A binder at this site on a type II toxin-antitoxin system PemK/MazF family toxin faced a mixed chemical problem. Nonpolar side chains lay among charged groups and exposed loop backbone, so covering the greasy surface also meant accommodating polar atoms that would otherwise be satisfied by water.

The target sequence was: MRGDIWTVAGGVFASKPRPALVIQDDRFDANDSLTVLPLTSTLVDIPLLRIPVQPSELSGLVRESHIMIDKLTTVRRASVQTRVGRLAPVQMVEVERALLVFLGIA

The starting binder, a 124-residue nanobody (VHH), was: EVQVVESGGGLVQPGGSLRLSCAASGFTFSSDSTVIAWYRQAPGNQHERVAIIYPKDKIFYRDSVKGRFTISRDNAKNTGYLQMNSLKSEDTAVYYCATIDVSLRDDNPFDMYWGQGTQVTVSS

Computed backbone of the complex, before any changes:
């Protein structure tokens, strides 16, 4: 579901599953792929490209994190594993605006 | 090597109680940096978080267990607990303990050490 944070297992990655934010509109839920933004707890201040998310009951994260706007990717739905949590709607608007700027639309 | 072992599961009647334990080794619990969480998974369902203690003893519960379940930590025993009261059939699941020391560097904001799980069955 759009706005949810799920872990995604990388086929070529040796590491544990990593959290990613679903940005694909729910109208496309029948697709076998899912477009996501990865999260990282390596905190580097990059305006517009890094959106902070705090650990909370809603987000389900255990560390302060950044959503990486410039690292959007498509994964197979079979690679999506555990629901971690979700973003608040107001913060999802911030992500959407950052994506439009990054893609040259706004 | 970090190890996490759950215990205390079993079969119990509706309205009964169980206390789950989460014994950790390989690092020392600290109020300032340790996260302890309990997740559960019923057959055919995704993992869901039941309760969590964040650093500085910030505690959150899933709405469906609030008032019935209590999460706690005993740092001297390096053990977390989940006290489960007023159990219902919908609480039937495998319960997993997960824990991490957030003072250690890690680029994965959900990386935790997980136990193997302990079965809780609520049935008459």
């Amino acid at each position: 579901m759009r706005g949810d944070i799920w872990t995604v297992a990388g086929g070529v990655f040796a590491s544990k599953p990593r959290p990613a934010l679903v940005i694909q509109d729910d109208r496309f839920d029948a697709n076998d792929s899912l477009t996501v933004l990865p999260l990282t707890s390596t905190l580097v201040d990059i305006p517009l490209l890094r959106i902070p998310v705090q650990p909370s009951e809603l987000s389900g994260l255990v560390r302060e994190s950044h959503i990486m706007i410039d690292k959007l990717t498509t994964v197979r739905r079979a690679s999506v594993q555990t629901r971690v949590g979700r973003l608040a709607p107001v913060q999802m608007v911030e992500v959407e605006r950052a994506l439009l700027v990054f893609l040259g639309i706004a | 090597e970090v190890q996490v072992v759950e215990s205390g599961g079993g079969l119990v009647q509706p309205g009964g109680s169980l206390r789950l334990s989460c014994a950790a080794s390989g690092f020392t619990f600290s109020s300032d940096s340790t996260v302890i969480a309990w997740y559960r998974q019923a057959p055919g369902n995704q993992h869901e978080r039941v309760a969590i203690i964040y650093p500085k003893d910030k505690i959150f519960y899933r709405d469906s267990v609030k008032g019935r379940f209590t999460i706690s930590r005993d740092n001297a025993k390096n053990t977390g607990y989940l006290q489960m009261n007023s159990l219902k059939s919908e609480d039937t699941a495998v319960y997993y303990c997960a824990t991490i020391d957030v003072s250690l560097r890690d680029d994965n904001p959900f990386d935790m050490y997980w136990g193997q799980g302990t079965q809780v069955t609520v049935s008459s």

All structures and outcomes here were computed predictions, and none was measured. Each mutant was made from the working design, meaning the best so far, and ranked against it. Numbering ran sequentially along each chain and followed no antibody scheme.

The first mutant carried P109D in the binder's CDR3. The proline had nestled among target P19, L39, T40, S41, L61 and S65, with a main-chain hydrogen bond to the backbone of V62. The change was classed as reducing predicted affinity. No reliable complex emerged, but a carboxylate was probably costly to bury in such a snug, partly nonpolar site. The start remained the working design.

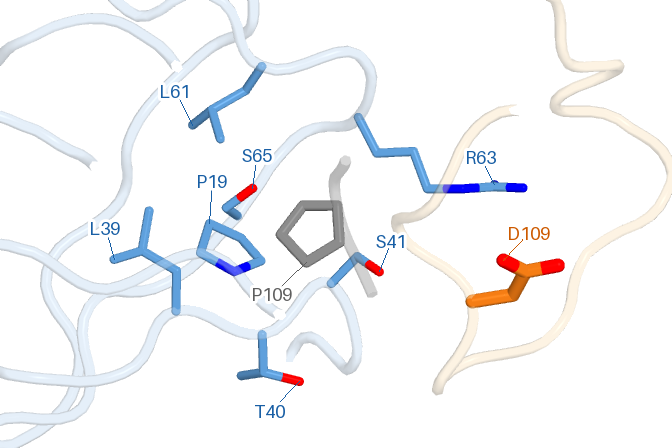
P109D laid onto the earlier pose, with the old side chain gray, the new one orange, and target P19, L39, T40, S41, L61, R63 and S65 blue. Here and below, any dashes link polar atoms that lie close in one sampled model; some don't hold up in repeat predictions, and the text doesn't count them.

F60R replaced a CDR2 phenylalanine that had rested against target E57. Next to the working design, this mutant was predicted to bind worse. Its placement was uncertain, leaving no evidence of a salt bridge to the glutamate. The flat ring may have offered a better packing surface than a flexible cation, and it was kept.

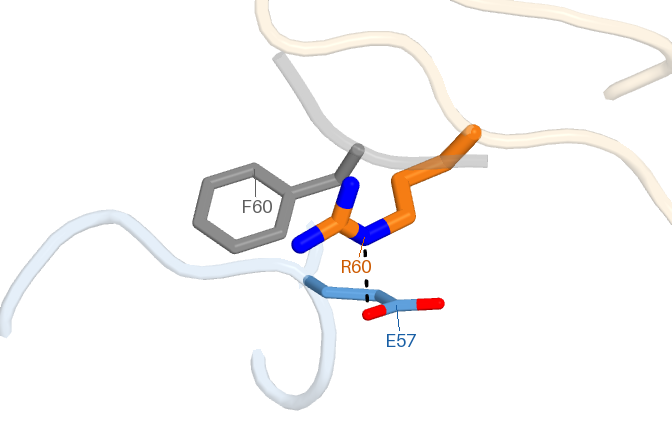
F60R beside target E57.

D107Q changed a CDR3 aspartate that had formed a salt bridge with target R18 while its backbone hydrogen-bonded to R18, T40 and S41. The change seemed to hurt modelled binding and was dropped. The new contacts could not be established, but neutral glutamine would have lost the charge pairing that plausibly held this stretch of backbone in place.

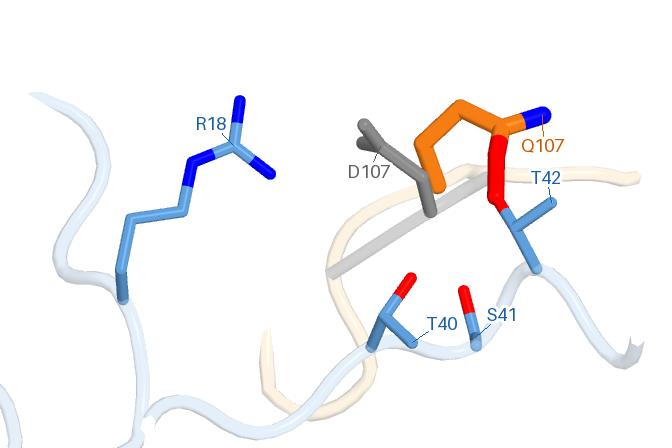
D107Q with target R18, T40, S41 and T42.

R105P and F110Y came together in CDR3. Binder R105 had made no lasting contact with the target, whereas F110 had lain against target T7, P19 and V84. Set against the working design, the mutant was a stronger predicted binder, and both changes were carried forward. P105 also lacked a steady contact, and Y110 kept the same neighbors. Framework R49 moved its hydrogen bond from the backbone of target E57 to that of S56. Proline may have stiffened the loop, although this comparison alone could not assign credit to either change.

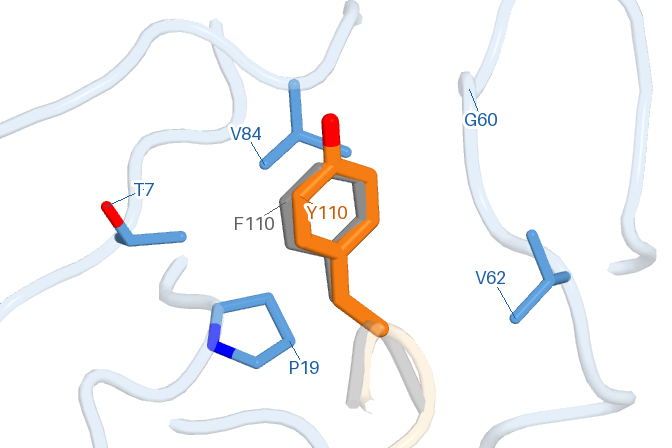
F110Y among target T7, P19, G60, V62 and V84.

L104N altered a CDR3 leucine whose backbone had hydrogen-bonded to target R63. Computed binding deteriorated versus the working design, so leucine stayed. The mutant had no dependable pose, and a main-chain contact did not explain why the side chain mattered. Asparagine might have favored a different loop shape.

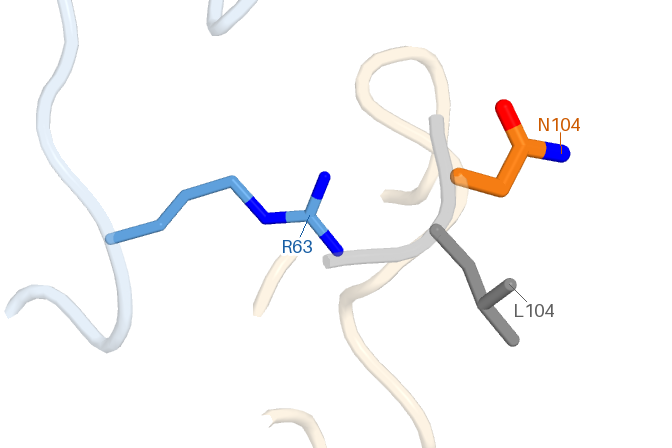
L104N near target R63.

Y54V replaced a CDR2 tyrosine that had touched target P55 and hydrogen-bonded to the backbone of S56 and L61. The prediction classed it as strongly affinity-reducing, and it was set aside. No bound arrangement could be trusted, but valine, short and without a hydroxyl, presumably could neither reach that target loop nor bond to it.

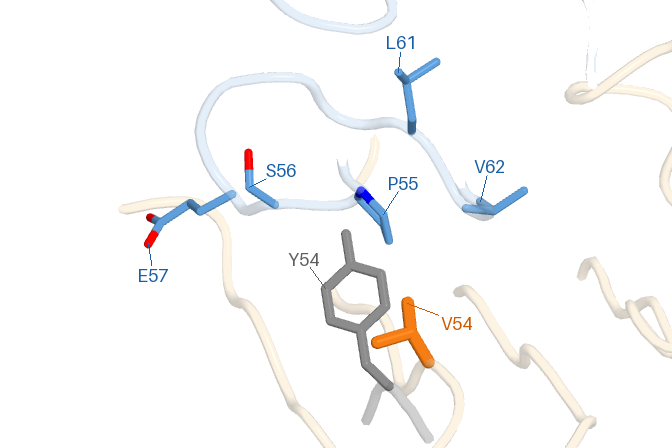
Y54V facing target P55, S56, E57, L61 and V62.

P109W returned to the binder proline enclosed by target P19, L39, L61 and their neighbors. This mutant was expected to bind far worse than the working design and was not kept. Its position on the target was unresolved. The indole was probably too large for the space, and the proline's restraint on the backbone was also gone.

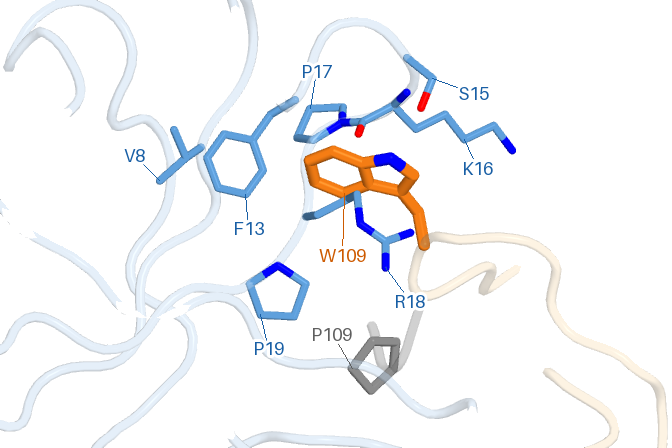
P109W laid onto the earlier pose, with target V8, F13 and S15 through P19.

Y110F restored phenylalanine where the binder's tyrosine had contacted target T7, P19 and V84. The change seemed to help predicted binding, and the mutant became the working design. The ring kept those partners, while binder D106 gained contact with target R63 and binder R49 lost its bond to target S56. This largely nonpolar patch probably suited a ring without a hydroxyl. Since the design now differed from the start only by R105P, the earlier gain could be credited to that proline.

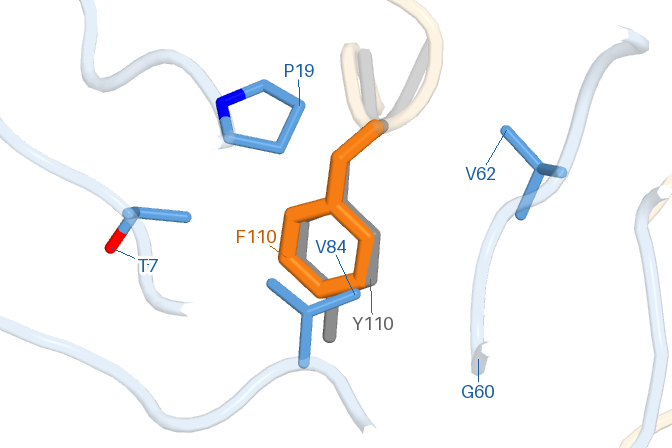
Y110F among target T7, P19, G60, V62 and V84.

D106I and P109R were combined in CDR3. Binder D106 had touched target R63 and bonded through its backbone to S41, and P109 had occupied the hollow by target P19, L39 and L61. Against the working design, this was a much weaker binder in the prediction, and neither change was retained. No credible complex was obtained. Burying a long, charged arginine was a likely cause, given the other results at 109, but the isoleucine's share was unknown.

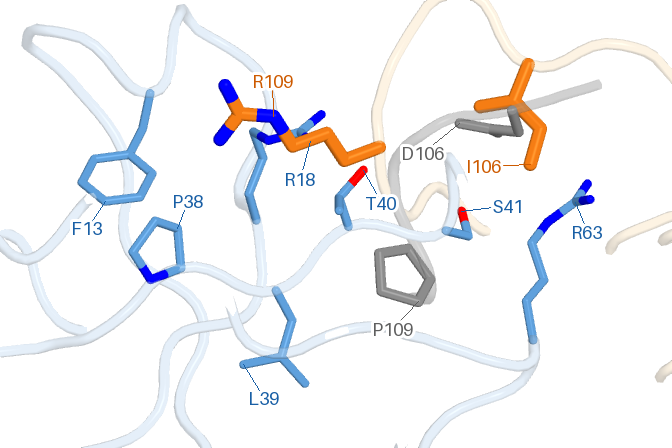
P109R and D106I laid onto the earlier pose, with target F13, R18, P38 through S41, and R63.

D101E lengthened a CDR3 aspartate whose backbone had hydrogen-bonded to target R63. Modelled binding deteriorated sharply, and aspartate stayed. The mutant could not be placed reliably, and the old contact did not account for so large a loss. With charge conserved, the shorter side chain may have mattered to the loop's own structure.

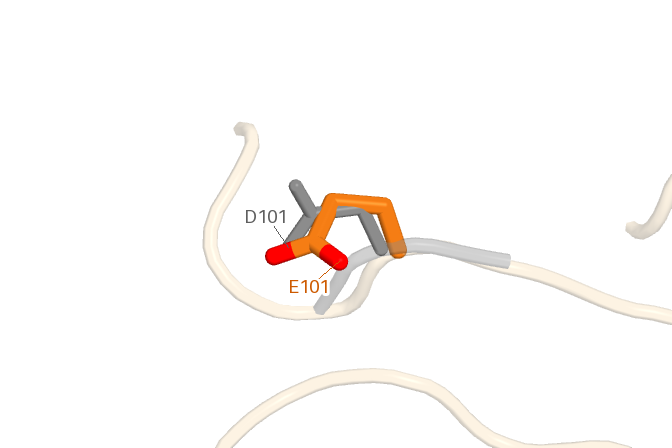
D101E, with no target residue close enough to be drawn.

M112F changed a CDR3 methionine that had leaned on target V62. The mutant was classed as enhancing predicted affinity and became the working design. F112 kept that contact and made a backbone hydrogen bond to target K16, as methionine had in the start. Binder I100 and V102 now also met target V62, and P109 reached target R63. Binder D101 and D106 lost their contacts with R63, while D111 traded its salt bridge with target K16 for one with R63. The rigid ring seemed to organize a nonpolar cluster around V62.

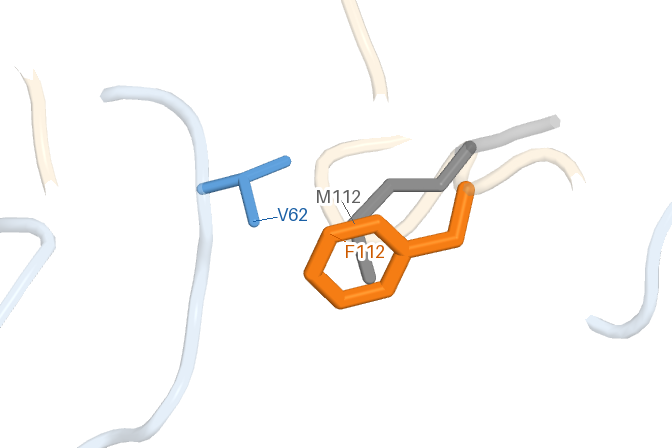
M112F against target V62.

D111V replaced the CDR3 aspartate that now paired with target R63 and bonded through its backbone to K16. Next to the working design, the mutant was predicted to bind far worse, and it was discarded. Valine only grazed target V62. Binder Y54 gained contact with V62, but I100 lost it, P109 left target R63, and F112 lost its bond to target K16. Removing the charge pair apparently loosened the surrounding loop.

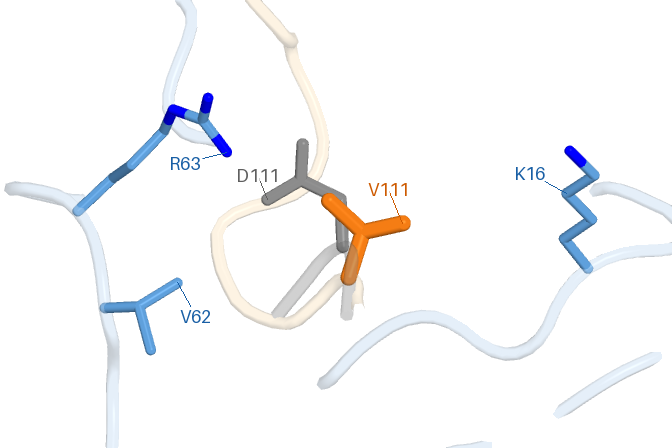
D111V with target K16, V62 and R63.

D111G removed the side chain of the same aspartate, the partner of target K16 and R63. This seemed to hurt computed binding, so D111 was retained. Glycine merely brushed target K16 and V62. Again binder Y54 met V62 and P109 parted from target R63. Both results pointed to the missing carboxylate, and valine's branching may have added to its larger penalty.

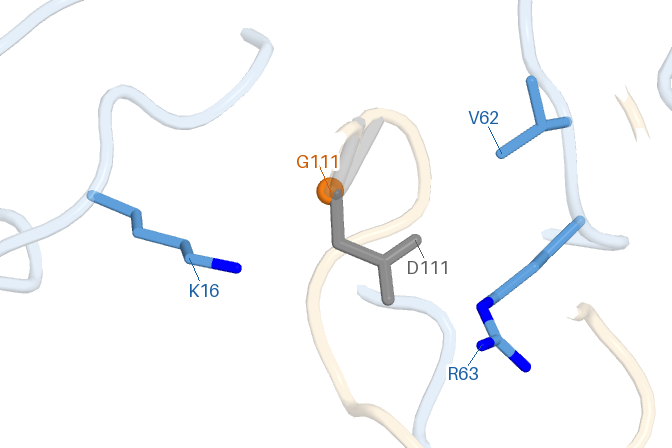
D111G with target K16, V62 and R63.

D107Q was then made in the current working design, where the aspartate still paired with target R18 and bonded through its backbone to R18, T40 and S41. The mutant was a far weaker predicted binder and was dropped. Once more it lacked a settled pose. A loss in both backgrounds supported the idea that R18 needed a short, acidic partner.

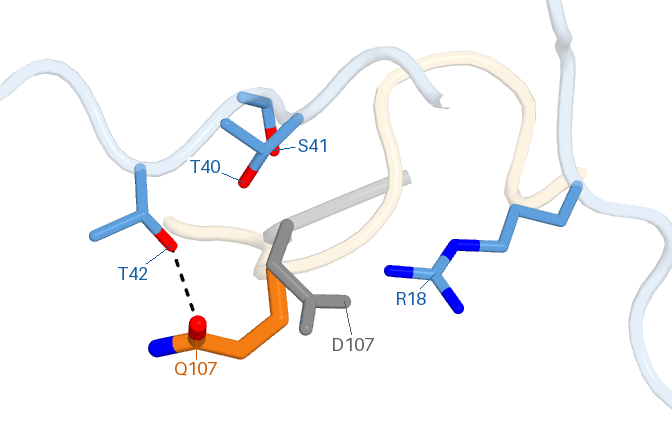
D107Q beside target R18, T40, S41 and T42.

V102D changed a CDR3 valine that had lain against target V62 and R63, with a backbone hydrogen bond to R63. Predicted binding deteriorated greatly versus the working design, which kept its valine. The aspartate preserved the hydrogen bond and formed a salt bridge with R63, but it gave up the packing and sat near the like charge of target E64. Elsewhere, binder R49 exchanged its bond to the backbone of target E57 for a salt bridge, and binder Y54 gained contact with target P55 and E57 while losing its bond to L61. Framework Q46 left target W6. The new ion pairs apparently could not repay the repulsion and lost nonpolar contact.

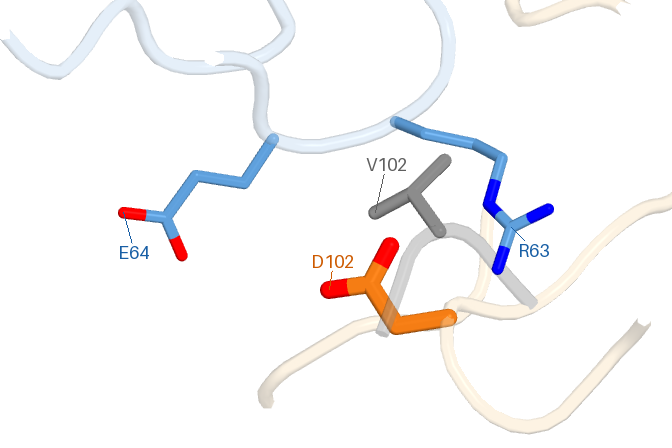
V102D with target R63 and E64, the old binder laid onto the new pose.

L104Q and F112L were made together. Binder L104 had bonded through its backbone to target R63, and F112 had covered target V62 and bonded to K16. The pair was classed as greatly reducing predicted affinity and was not kept. No trustworthy structure was available to separate the changes, though the glutamine recalled the earlier loss with a polar amide at 104.

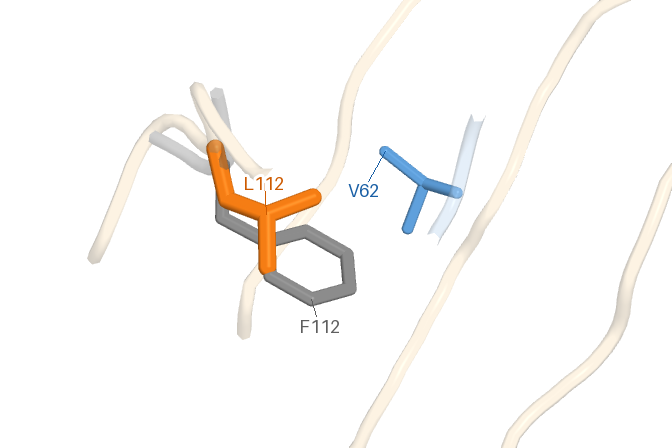
F112L beside target V62.

I100V trimmed a CDR3 isoleucine that had touched target V62. Next to the working design, the mutant was predicted to bind better, and it was carried forward. Valine still touched V62 and no other contact shifted, so the contacts did not explain the gain. The smaller residue may have fitted more easily into the cluster.

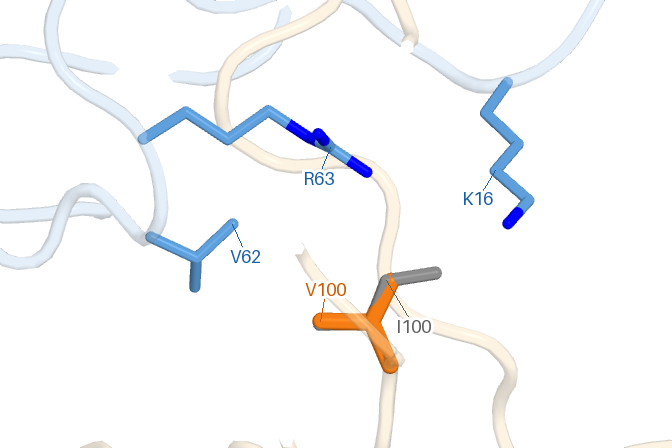
I100V with target K16, V62 and R63.

D106S was paired with F112L. Binder D106 had made a backbone hydrogen bond to target S41, while F112 had engaged target V62 and K16. Together the changes seemed not to matter for modelled binding, and the working design stood. Both new residues preserved those contacts, and serine also touched target R63. Leucine thus appeared adequate at 112, which made L104Q the likelier cause of the earlier loss, although compensation by serine could not be excluded.

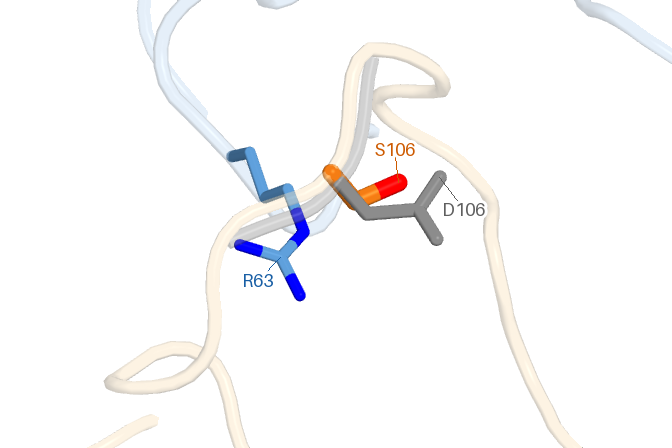
D106S near target R63.

N108Y and P109Y changed adjacent CDR3 residues. The asparagine had rested on target R18 and hydrogen-bonded to the backbone of P17, and the proline had filled its hollow by target P19, L39 and L61. Set against the working design, the mutant was expected to be a far weaker binder and was dropped. Its pose was indeterminate. The bulky rings probably overcrowded the site, but their effects could not be told apart.

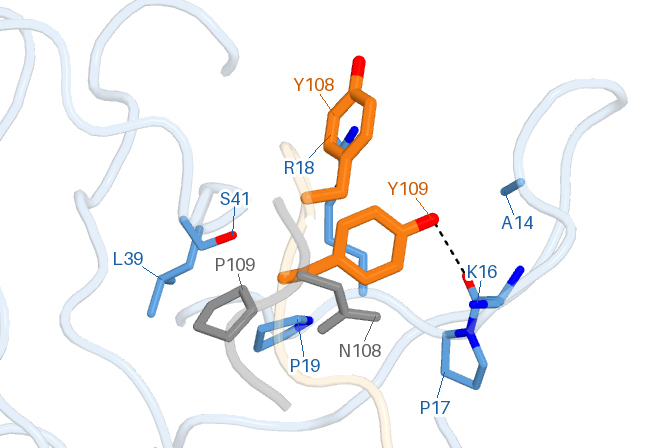
P109Y and N108Y with target A14, K16 through P19, L39 and S41.

The best design of the series carried R105P, M112F and I100V. It was predicted to bind far better than the start, and its interface was modelled with confidence. Its sequence was: EVQVVESGGGLVQPGGSLRLSCAASGFTFSSDSTVIAWYRQAPGNQHERVAIIYPKDKIFYRDSVKGRFTISRDNAKNTGYLQMNSLKSEDTAVYYCATVDVSLPDDNPFDFYWGQGTQVTVSS

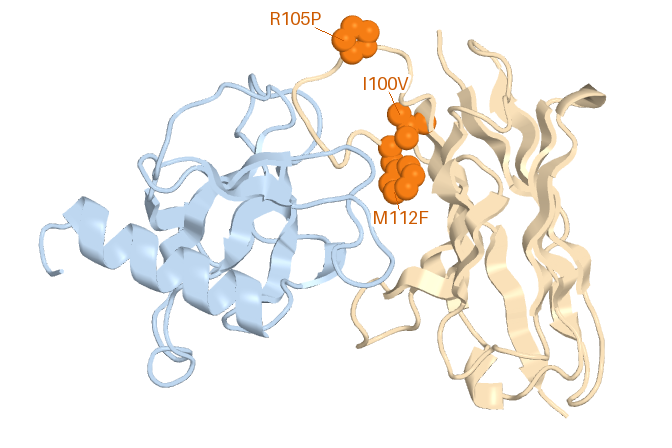
The whole final complex, with the target pale blue, the binder pale orange and the side chains that differ from the start as orange spheres.

Overall, the predictions favored a binder whose CDR3 carried most of the interface, laying its backbone along target S41, V62 and R63. They favored compact P109 in the hollow by target P19, L39 and L61, and phenylalanine over tyrosine at 110. Around target V62 they favored nonpolar binder residues: valine at 100 and 102, and phenylalanine, or possibly leucine, at 112. Binder D107 and D111 supplied the acids for target R18 and R63, while the CDR2 aromatics Y54 and F60 covered the target loop at S56 and E57. Binder D101, L104 and P105 were also preferred, perhaps for loop shape. The changes to avoid, by these predictions, were charge or bulk at 109, loss of either paired acid or either CDR2 ring, a longer acid at 101, a polar amide at 104, and an acid at 102, even one that gained a salt bridge.